# Minibinder against a CBM-cenC domain-containing protein

The target is a CBM-cenC domain-containing protein from the Bacteroidota/Chlorobiota group; the sequence used may be only one domain of it. Domains of this family typically bind carbohydrates.

Target sequence: MKKVIQSSILLSLTLTLFAFDLPSGWFTAGSKPNSYEMGIEKGAGPEGNNAATIKSNSKKTNGFGTMMQECKPDQYLGKRIRMSCFIRTENVKGWVGLWLRVDQAGSSKPLSFDNMNDRKITGTTSWTKYEIVLDVPSNAFKLAYGVLLDETGQVWFDNVTFEIVSDKVKTTGSINGGTSPVQNEPTNLNFEK

The starting design is a 63-residue minibinder.

Starting design: MLLELTEEQWDEYYDYVKERYPDASLENDPGFEGGGYSKFNSSEKIYYFFEKDNKFYLYIEDK

This is the structural model for those sequences.
Amino acid sequence: MKKVIQSSILLSLTLTLFAFDLPSGWFTAGSKPNSYEMGIEKGAGPEGNNAATIKSNSKKTNGFGTMMQECKPDQYLGKRIRMSCFIRTENVKGWVGLWLRVDQAGSSKPLSFDNMNDRKITGTTSWTKYEIVLDVPSNAFKLAYGVLLDETGQVWFDNVTFEIVSDKVKTTGSINGGTSPVQNEPTNLNFEK
Amino acid sequence: MLLELTEEQWDEYYDYVKERYPDASLENDPGFEGGGYSKFNSSEKIYYFFEKDNKFYLYIEDK
């Protein structure tokens, strides 16, 4: 009898603590990651599907949280890529940004970077497609990317995609390292181009 | 210069720096798993706010 009563109490407490589960292959970061609840919200997507979400857990949060992923850049080396994501926001007091960073080995300085600091998403917005276009230099070591929430509010995001685009598509963001810093062969040796 | 802050000091310094430099960019630095810093880049100094091992820090770099 006593063990059954204890089990019932523990079960009741655990049911009140769950908010979100992290999606496979994604992890949390930020300057104040513990000030945010992050993970999958079922049924919250643009077509009634699942979406990722980041929500502040207090009335004031000085800092940011992000859900992020990292991968090898191999298929994108020497290319220009477009990252796209659908984003919805509610009561964002700071800002939300899609972000993409192209890293080099042995340095903390990114080769290419855009976090939408020049085009911050604020307040309450409907599902909208946002894009980042960056070069992936041939010496790239790692891609890092995600969605950030600065201060308070909630963001949902879904349908993250990457595609290779031509160099006629204009790049975005604050840092861009170029597509081919080291070419495979000599070019333009007669200076006609 | 590295300072360990209380949560109250974090909020006080953050509010002050944000009011002084409202257009400072925020960066996500993956230098450590689960980390990152809020960066305020002013004309004189760069302010890096971050949490590590459940402690709050402010690193100030002179330009």

Everything below is computed: a structure prediction model's interface score, not a lab assay, settles each comparison.

The starting design sits across target strands and the loops beside them. Its helix 1 runs along a polar, lysine-bearing edge. There, binder Glu7 forms a salt bridge with target Lys32, Asp15 with Lys60 and Lys18 with Glu151, while Trp10 lies against Ser31 and Lys32. Binder Asn28, on strand 2, reaches target Phe64, part of a greasier patch. Binder Gly35 and Glu51 make backbone hydrogen bonds to target Gly30 and Ser31, and Phe56 covers Lys32.

## 1. W10Y and Y14N

Both swaps are on helix 1. Trp10 rests on target Ser31 and Lys32, and its side chain hydrogen-bonds to the backbone of Asn62. Tyr14 lies against Asn62.

It seems that the W10Y, Y14N variant binds the target about as strongly as the running best, by the model's prediction. The starting design stays in place.

Tyr10 keeps the hydrogen bond and the contact with Lys32, and Asn14 still meets Asn62. The likely reason for the tie is that tyrosine is also aromatic and can do much of tryptophan's work here.

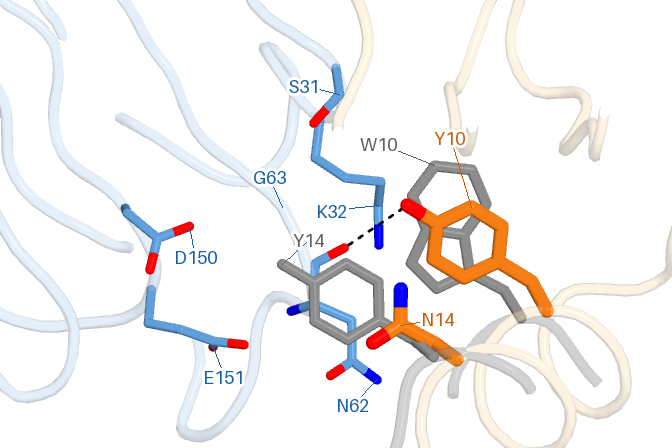
Close-up of W10Y and Y14N with target residues Ser31, Lys32, Asn62, Gly63, Asp150 and Glu151; the old side chains are gray, the new ones orange and the target's residues blue. In every panel, a dashed line is a polar contact in that particular model; some don't hold up in repeat predictions, and the text doesn't count them.

## 2. Y37F and E51A

Tyr37, on strand 3, only grazes target Ser31 and Phe64. Glu51, on strand 4, hydrogen-bonds to Asn34 and pairs backbone to backbone with Ser31.

What the Y37F, E51A variant does to predicted binding, relative to the running best, is improve it. Both swaps are carried forward, so the running best now has Phe37 and Ala51.

Phe37 stays where Tyr37 was, and Ala51 keeps only a light touch on Ser31. The design loses listed contacts and still scores better, so the contacts don't explain the gain. Nor can it be assigned to either swap.

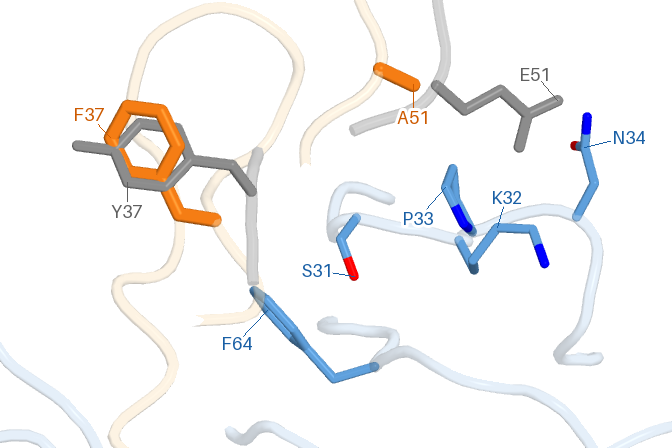
Close-up of E51A and Y37F with target residues Ser31, Lys32, Pro33, Asn34 and Phe64.

## 3. S25K and L26I

These neighbors are on strand 2, at the edge of the interface. Ser25 lightly touches target Asn117 and Lys120. Leu26 has slight contact with Trp95, Asn117, Lys120, Asp150 and Glu151.

Predicted target affinity of the S25K, L26I variant versus the running best: lower. The running best is unchanged.

Lys25 now grazes only Lys120, and Ile26 loses touch with Asp150 and Glu151. Placing a lysine beside the target's own lysine probably doesn't help, since like charges repel.

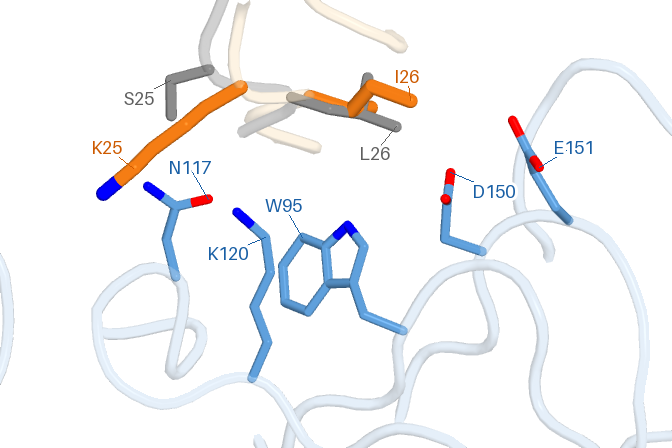
Close-up of L26I and S25K with target residues Trp95, Asn117, Lys120, Asp150 and Glu151.

## 4. Y14D and E27Q

Tyr14, on helix 1, lies against target Asn62 and Gly63. Glu27, on strand 2, hydrogen-bonds through its backbone to Asn115 and rests on Asn117.

It seems that the Y14D, E27Q variant binds the target much less strongly than the running best, as modelled. Neither swap is kept.

The model doesn't place this variant reliably enough for its new contacts to be read. Asparagine, close in size to aspartate, is tolerated at position 14 alongside W10Y, so the added negative charge is a suspect. E27Q may matter just as much.

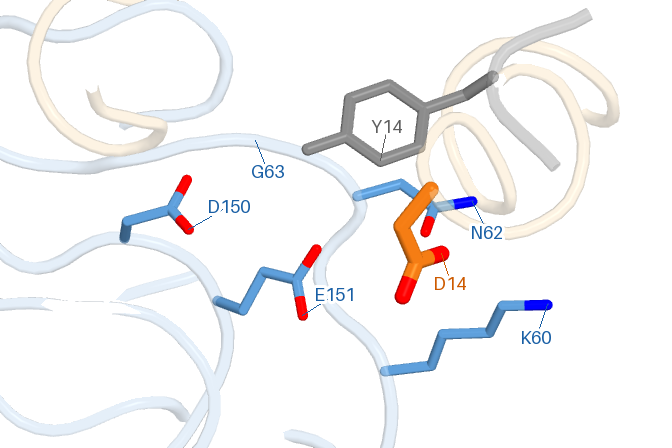
Close-up of Y14D laid onto the earlier design's pose, with target residues Lys60, Asn62, Gly63, Asp150 and Glu151.

## 5. D15F and A51L

Asp15, on helix 1, forms a salt bridge with target Lys60 and a hydrogen bond with Asn62. Ala51, on strand 4, just reaches Ser31.

What the D15F, A51L variant does to predicted binding, relative to the running best, is reduce it sharply. The running best stands.

Phe15 has no lasting contact with the target, while Leu51 settles against Pro33. Binder Glu7 and Asp11 both gain salt bridges with Lys32, which evidently don't compensate. Losing the charge that pairs with Lys60 is a plausible cause, though A51L can't be cleared.

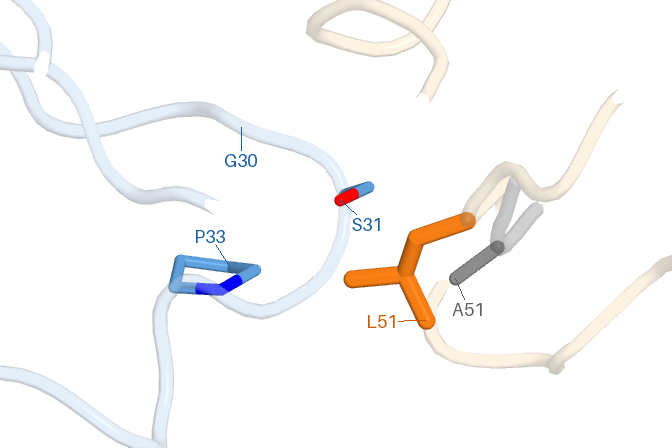
Close-up of A51L with target residues Gly30, Ser31 and Pro33.

## 6. D29P and A51V

Asp29, on strand 2, has light contact with target Phe64, Phe113 and Asn115. Ala51 again just reaches Ser31.

Predicted target affinity of the D29P, A51V variant versus the running best: lower. The design from trial 2 remains the one to beat.

The whole pose shifts. Pro29 loses the target, and Val51 fits against Ser31. Glu7 and Asp11 gain salt bridges with Lys32, but Asn28 leaves Phe64 and Ser38 loses its hydrogen bond to Ser31. Those losses probably outweigh the gains; which swap moves the binder is unclear.

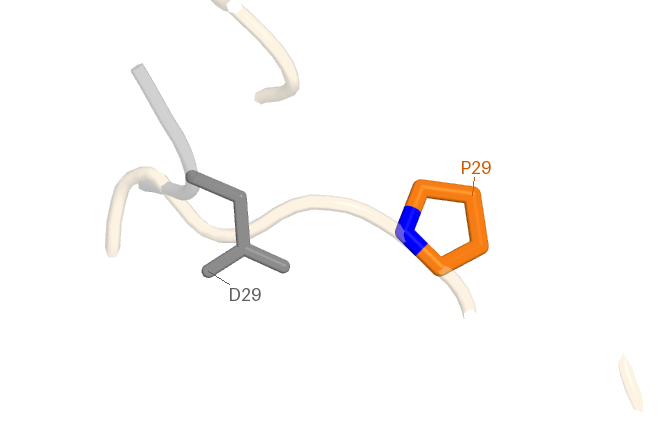
Close-up of D29P, with the old binder laid onto the new pose and no target residue close enough to be drawn.

## 7. D15E and P30E

Asp15 pairs with target Lys60 and Asn62. Pro30, in the loop after strand 2, nestles among Phe64, Trp99, Phe113 and Leu148, and its backbone hydrogen-bonds to Arg101.

It seems that the D15E, P30E variant binds the target less strongly than the running best, according to the prediction. Neither swap is carried on.

Glu15 keeps both of its predecessor's contacts. Glu30 forms salt bridges with Arg101 and Lys142 but comes near the like-charged Asp103, and it gives up the greasy contacts. Trading a nonpolar side chain for a charged one in this patch is the likelier cost.

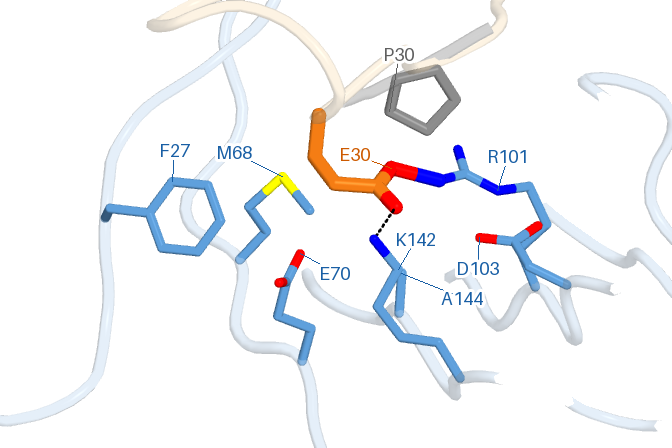
Close-up of P30E, with the old binder laid onto the new pose, and target residues Phe27, Met68, Glu70, Arg101, Asp103, Lys142 and Ala144.

## 8. E27M and F32D

Glu27 hydrogen-bonds through its backbone to target Asn115 and rests on Asn117. Phe32, in the loop after strand 2, covers Arg101 and Pro110.

What the E27M, F32D variant does to predicted binding, relative to the running best, is reduce it. The running best holds.

Met27 moves onto Phe113 and loses the contacts with Asn115 and Asn117, while Asp32 has no steady contact at all. Aspartate is too small and polar to replace the broad phenylalanine surface, which may account for part of the loss.

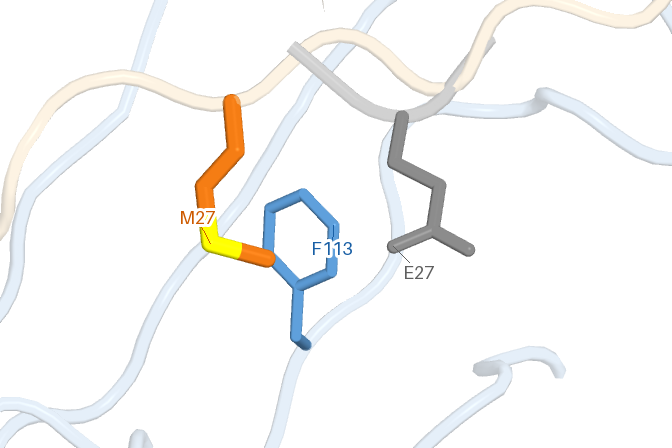
Close-up of E27M, with the old binder laid onto the new pose, and target residue Phe113.

## 9. K18H and P30V

Lys18, on helix 1, forms a salt bridge with target Glu151. Pro30 sits among Phe64, Trp99, Phe113 and Leu148, with its backbone bonded to Arg101.

Predicted target affinity of the K18H, P30V variant versus the running best: much lower. Both positions revert.

His18 makes no steady contact. Val30 keeps the backbone bond, Phe64 and Trp99, and adds Met68, but loses Phe113 and Leu148. The missing salt bridge is a reasonable suspect, since histidine is a less dependable positive charge than lysine. The pair doesn't separate the two effects.

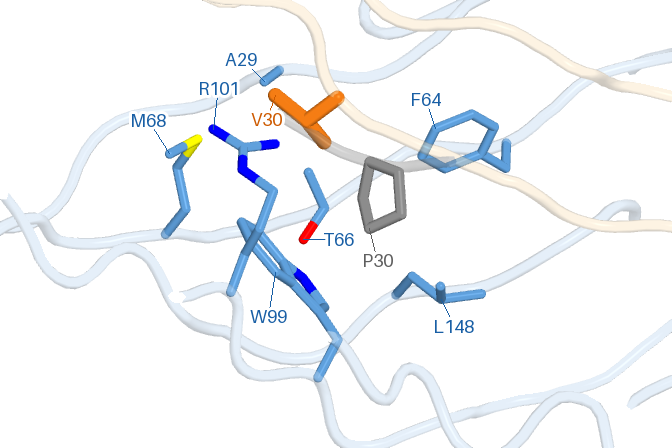
Close-up of P30V with target residues Ala29, Phe64, Thr66, Met68, Trp99, Arg101 and Leu148.

## 10. G36S and F49M

Gly36, in the loop before strand 3, skims target Gly30, Ser31 and Phe64. Phe49, on strand 4, lightly touches Ser31.

It seems that the G36S, F49M variant binds the target less strongly than the running best, again as a prediction. The running best doesn't change.

Ser36 gains a hydrogen bond to the backbone of Gly30 and closer contact with all three residues. Glu7 and Asp11 also gain salt bridges with Lys32. Yet Met49 loses the target, the pose shifts and Ser38 drops its bond to Ser31. The contact changes point both ways and don't explain the result.

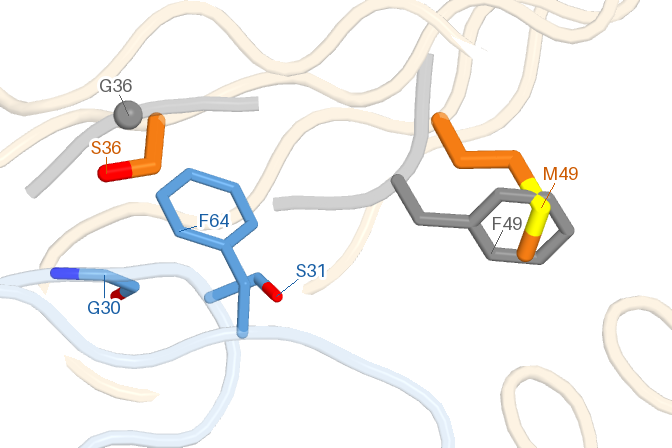
Close-up of G36S and F49M with target residues Gly30, Ser31 and Phe64.

## 11. G35E and A51V

Gly35, in the same loop, pairs backbone to backbone with target Gly30. Ala51 has its light touch on Ser31.

What the G35E, A51V variant does to predicted binding, relative to the running best, is reduce it by a wide margin. Gly35 and Ala51 stay.

Glu35 makes no steady contact, so the bond to Gly30 is gone. Val51 gains a backbone bond and a snug fit to Ser31, and binder Asp29 gains a salt bridge with Arg101. The likeliest cost is a bulky, charged side chain where glycine has none.

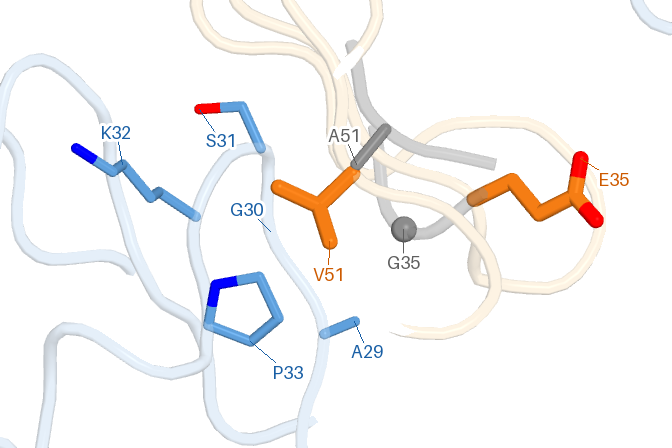
Close-up of A51V and G35E with target residues Ala29, Gly30, Ser31, Lys32 and Pro33.

## 12. F49M and F56L

Phe49 lightly touches target Ser31. Phe56, on strand 5, lies over Lys32.

Predicted target affinity of the F49M, F56L variant versus the running best: lower. Both phenylalanines remain.

Met49 keeps its slight contact, but Leu56 hardly reaches Lys32, even as Glu7 gains a salt bridge there. An aromatic ring suits a lysine better than leucine does, which may explain some of the drop.

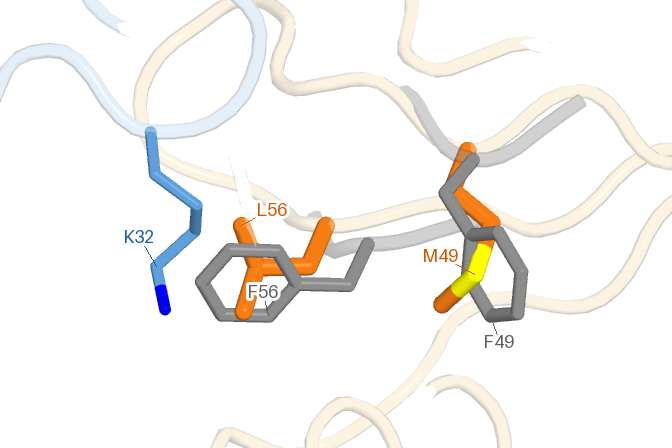
Close-up of F56L and F49M with target residue Lys32.

## 13. E27L and F49T

Glu27 bonds through its backbone to target Asn115 and rests on Asn117. Phe49 just touches Ser31.

It seems that the E27L, F49T variant binds the target far less strongly than the running best, in the model's estimate. Neither swap is adopted.

Leu27 keeps the backbone bond and reaches Phe64, Trp95 and Leu148, while Thr49 loses the target. The pose shifts: Asn28 comes off Phe64 and Ser38 loses Ser31. New greasy contact at position 27 seems to come at its neighbors' expense, though F49T may contribute.

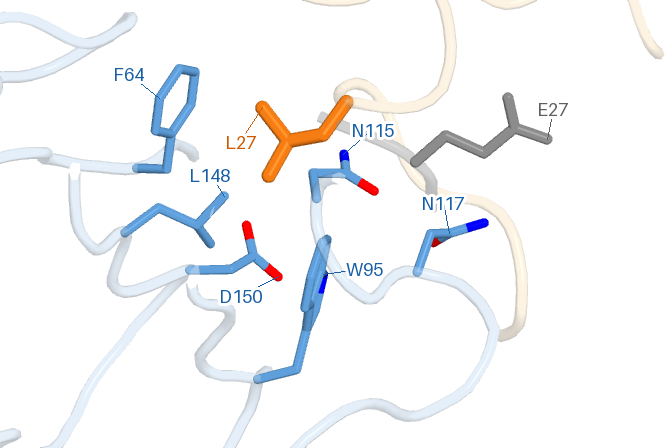
Close-up of E27L with target residues Phe64, Trp95, Asn115, Asn117, Leu148 and Asp150.

## 14. P30L and F37E

Pro30 sits among target Phe64, Trp99, Phe113 and Leu148 and bonds through its backbone to Arg101. Phe37 grazes Ser31 and Phe64.

What the P30L, F37E variant does to predicted binding, relative to the running best, is reduce it heavily. The running best stays put.

Leu30 has no steady contact, and Glu37 lies as lightly on Ser31 and Phe64 as before. Losing the whole set of contacts at position 30 is the most visible damage, but a charge beside Phe64 could also hurt.

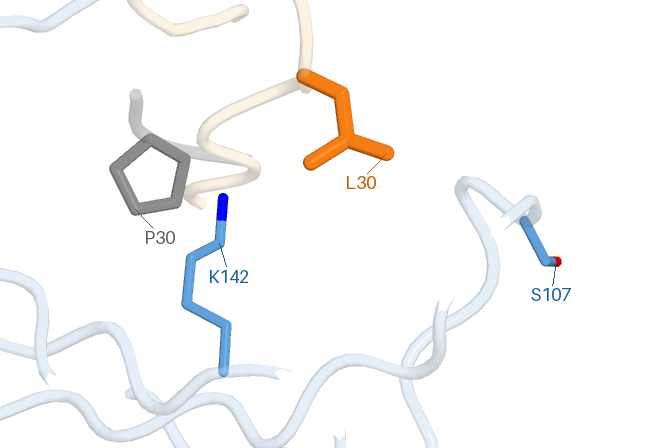
Close-up of P30L, with the old binder laid onto the new pose, and target residues Ser107 and Lys142.

## 15. S25Q and G34A

Ser25 grazes target Asn117 and Lys120. Gly34, in the loop before strand 3, grazes Gly30.

Predicted target affinity of the S25Q, G34A variant versus the running best: lower. Neither swap is retained.

Gln25 keeps Asn117 but not Lys120, Ala34 still skims Gly30, and Asn28 gains contact with Asp150. Changes this small don't explain the drop.

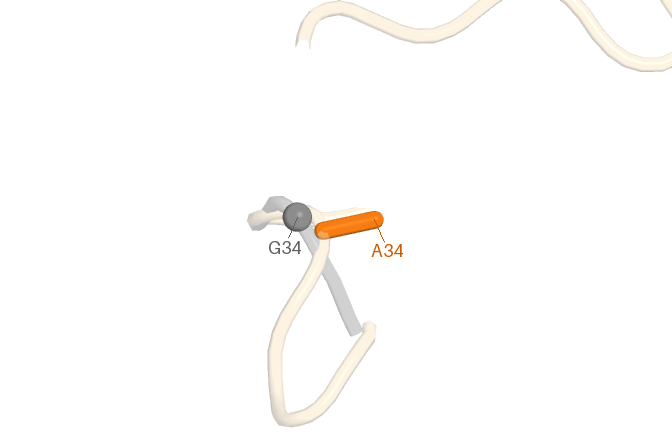
Close-up of G34A, with no target residue close enough to be drawn.

## 16. N28L and F56Y

Asn28 lies against target Phe64 and Trp95, hydrogen-bonds to Asp150 and bonds through its backbone to Asn115. Phe56 covers Lys32.

It seems that the N28L, F56Y variant binds the target more strongly than the running best, as predicted. Both swaps are carried forward.

Leu28 gives up the hydrogen bond to Asp150 but keeps the backbone bond, Phe64 and Trp95, and adds contact with Leu148 and Asp150. Tyr56 still covers Lys32. A nonpolar side chain probably suits this greasy patch better than asparagine, though F56Y may share the credit.

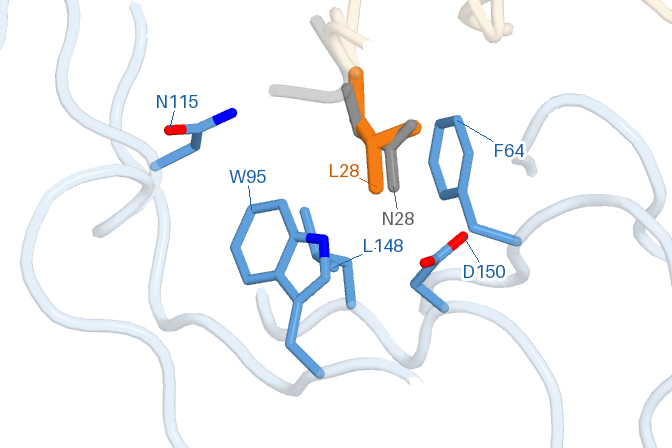
Close-up of N28L with target residues Phe64, Trp95, Asn115, Leu148 and Asp150.

## The final design

The overall best is the design from trial 16. It carries N28L, Y37F, E51A and F56Y, and its predicted binding is far better than the starting design's.

Final design: MLLELTEEQWDEYYDYVKERYPDASLELDPGFEGGGFSKFNSSEKIYYFFAKDNKYYLYIEDK

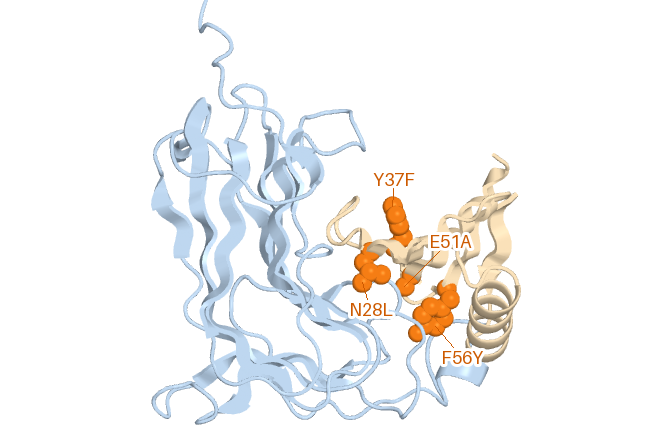
The whole final complex, with the target pale blue, the binder pale orange and the side chains that differ from the start as orange spheres.

## What this target wants from a binder

The predictions favor a binder that treats the site as two surfaces. Around target Phe64, Trp95, Trp99, Phe113 and Leu148, they favor nonpolar side chains: leucine at position 28 and proline at position 30. Shape matters as well as greasiness, because valine, leucine and glutamate at position 30 all appear in weaker variants, each beside another swap. Grease isn't welcome everywhere, either: position 27 keeps glutamate, and glutamine, methionine and leucine there all come with losses.

Along the edge with target Lys32, Lys60 and Asn62, the predictions favor an aromatic residue at positions 10 and 56 and an acid at position 15. Tryptophan and tyrosine look interchangeable at position 10, as do phenylalanine and tyrosine in covering Lys32 from position 56.

Near target Gly30 and Ser31, small is the safer choice. Alanine at position 51 is part of a gain, while leucine and valine there appear only in losing pairs. Glycine holds at positions 34, 35 and 36, with G35E in the costliest of those variants. New contacts alone are a poor guide: several weaker variants gain salt bridges with Lys32. Most swaps are tested in pairs, so these preferences are leads to test one at a time.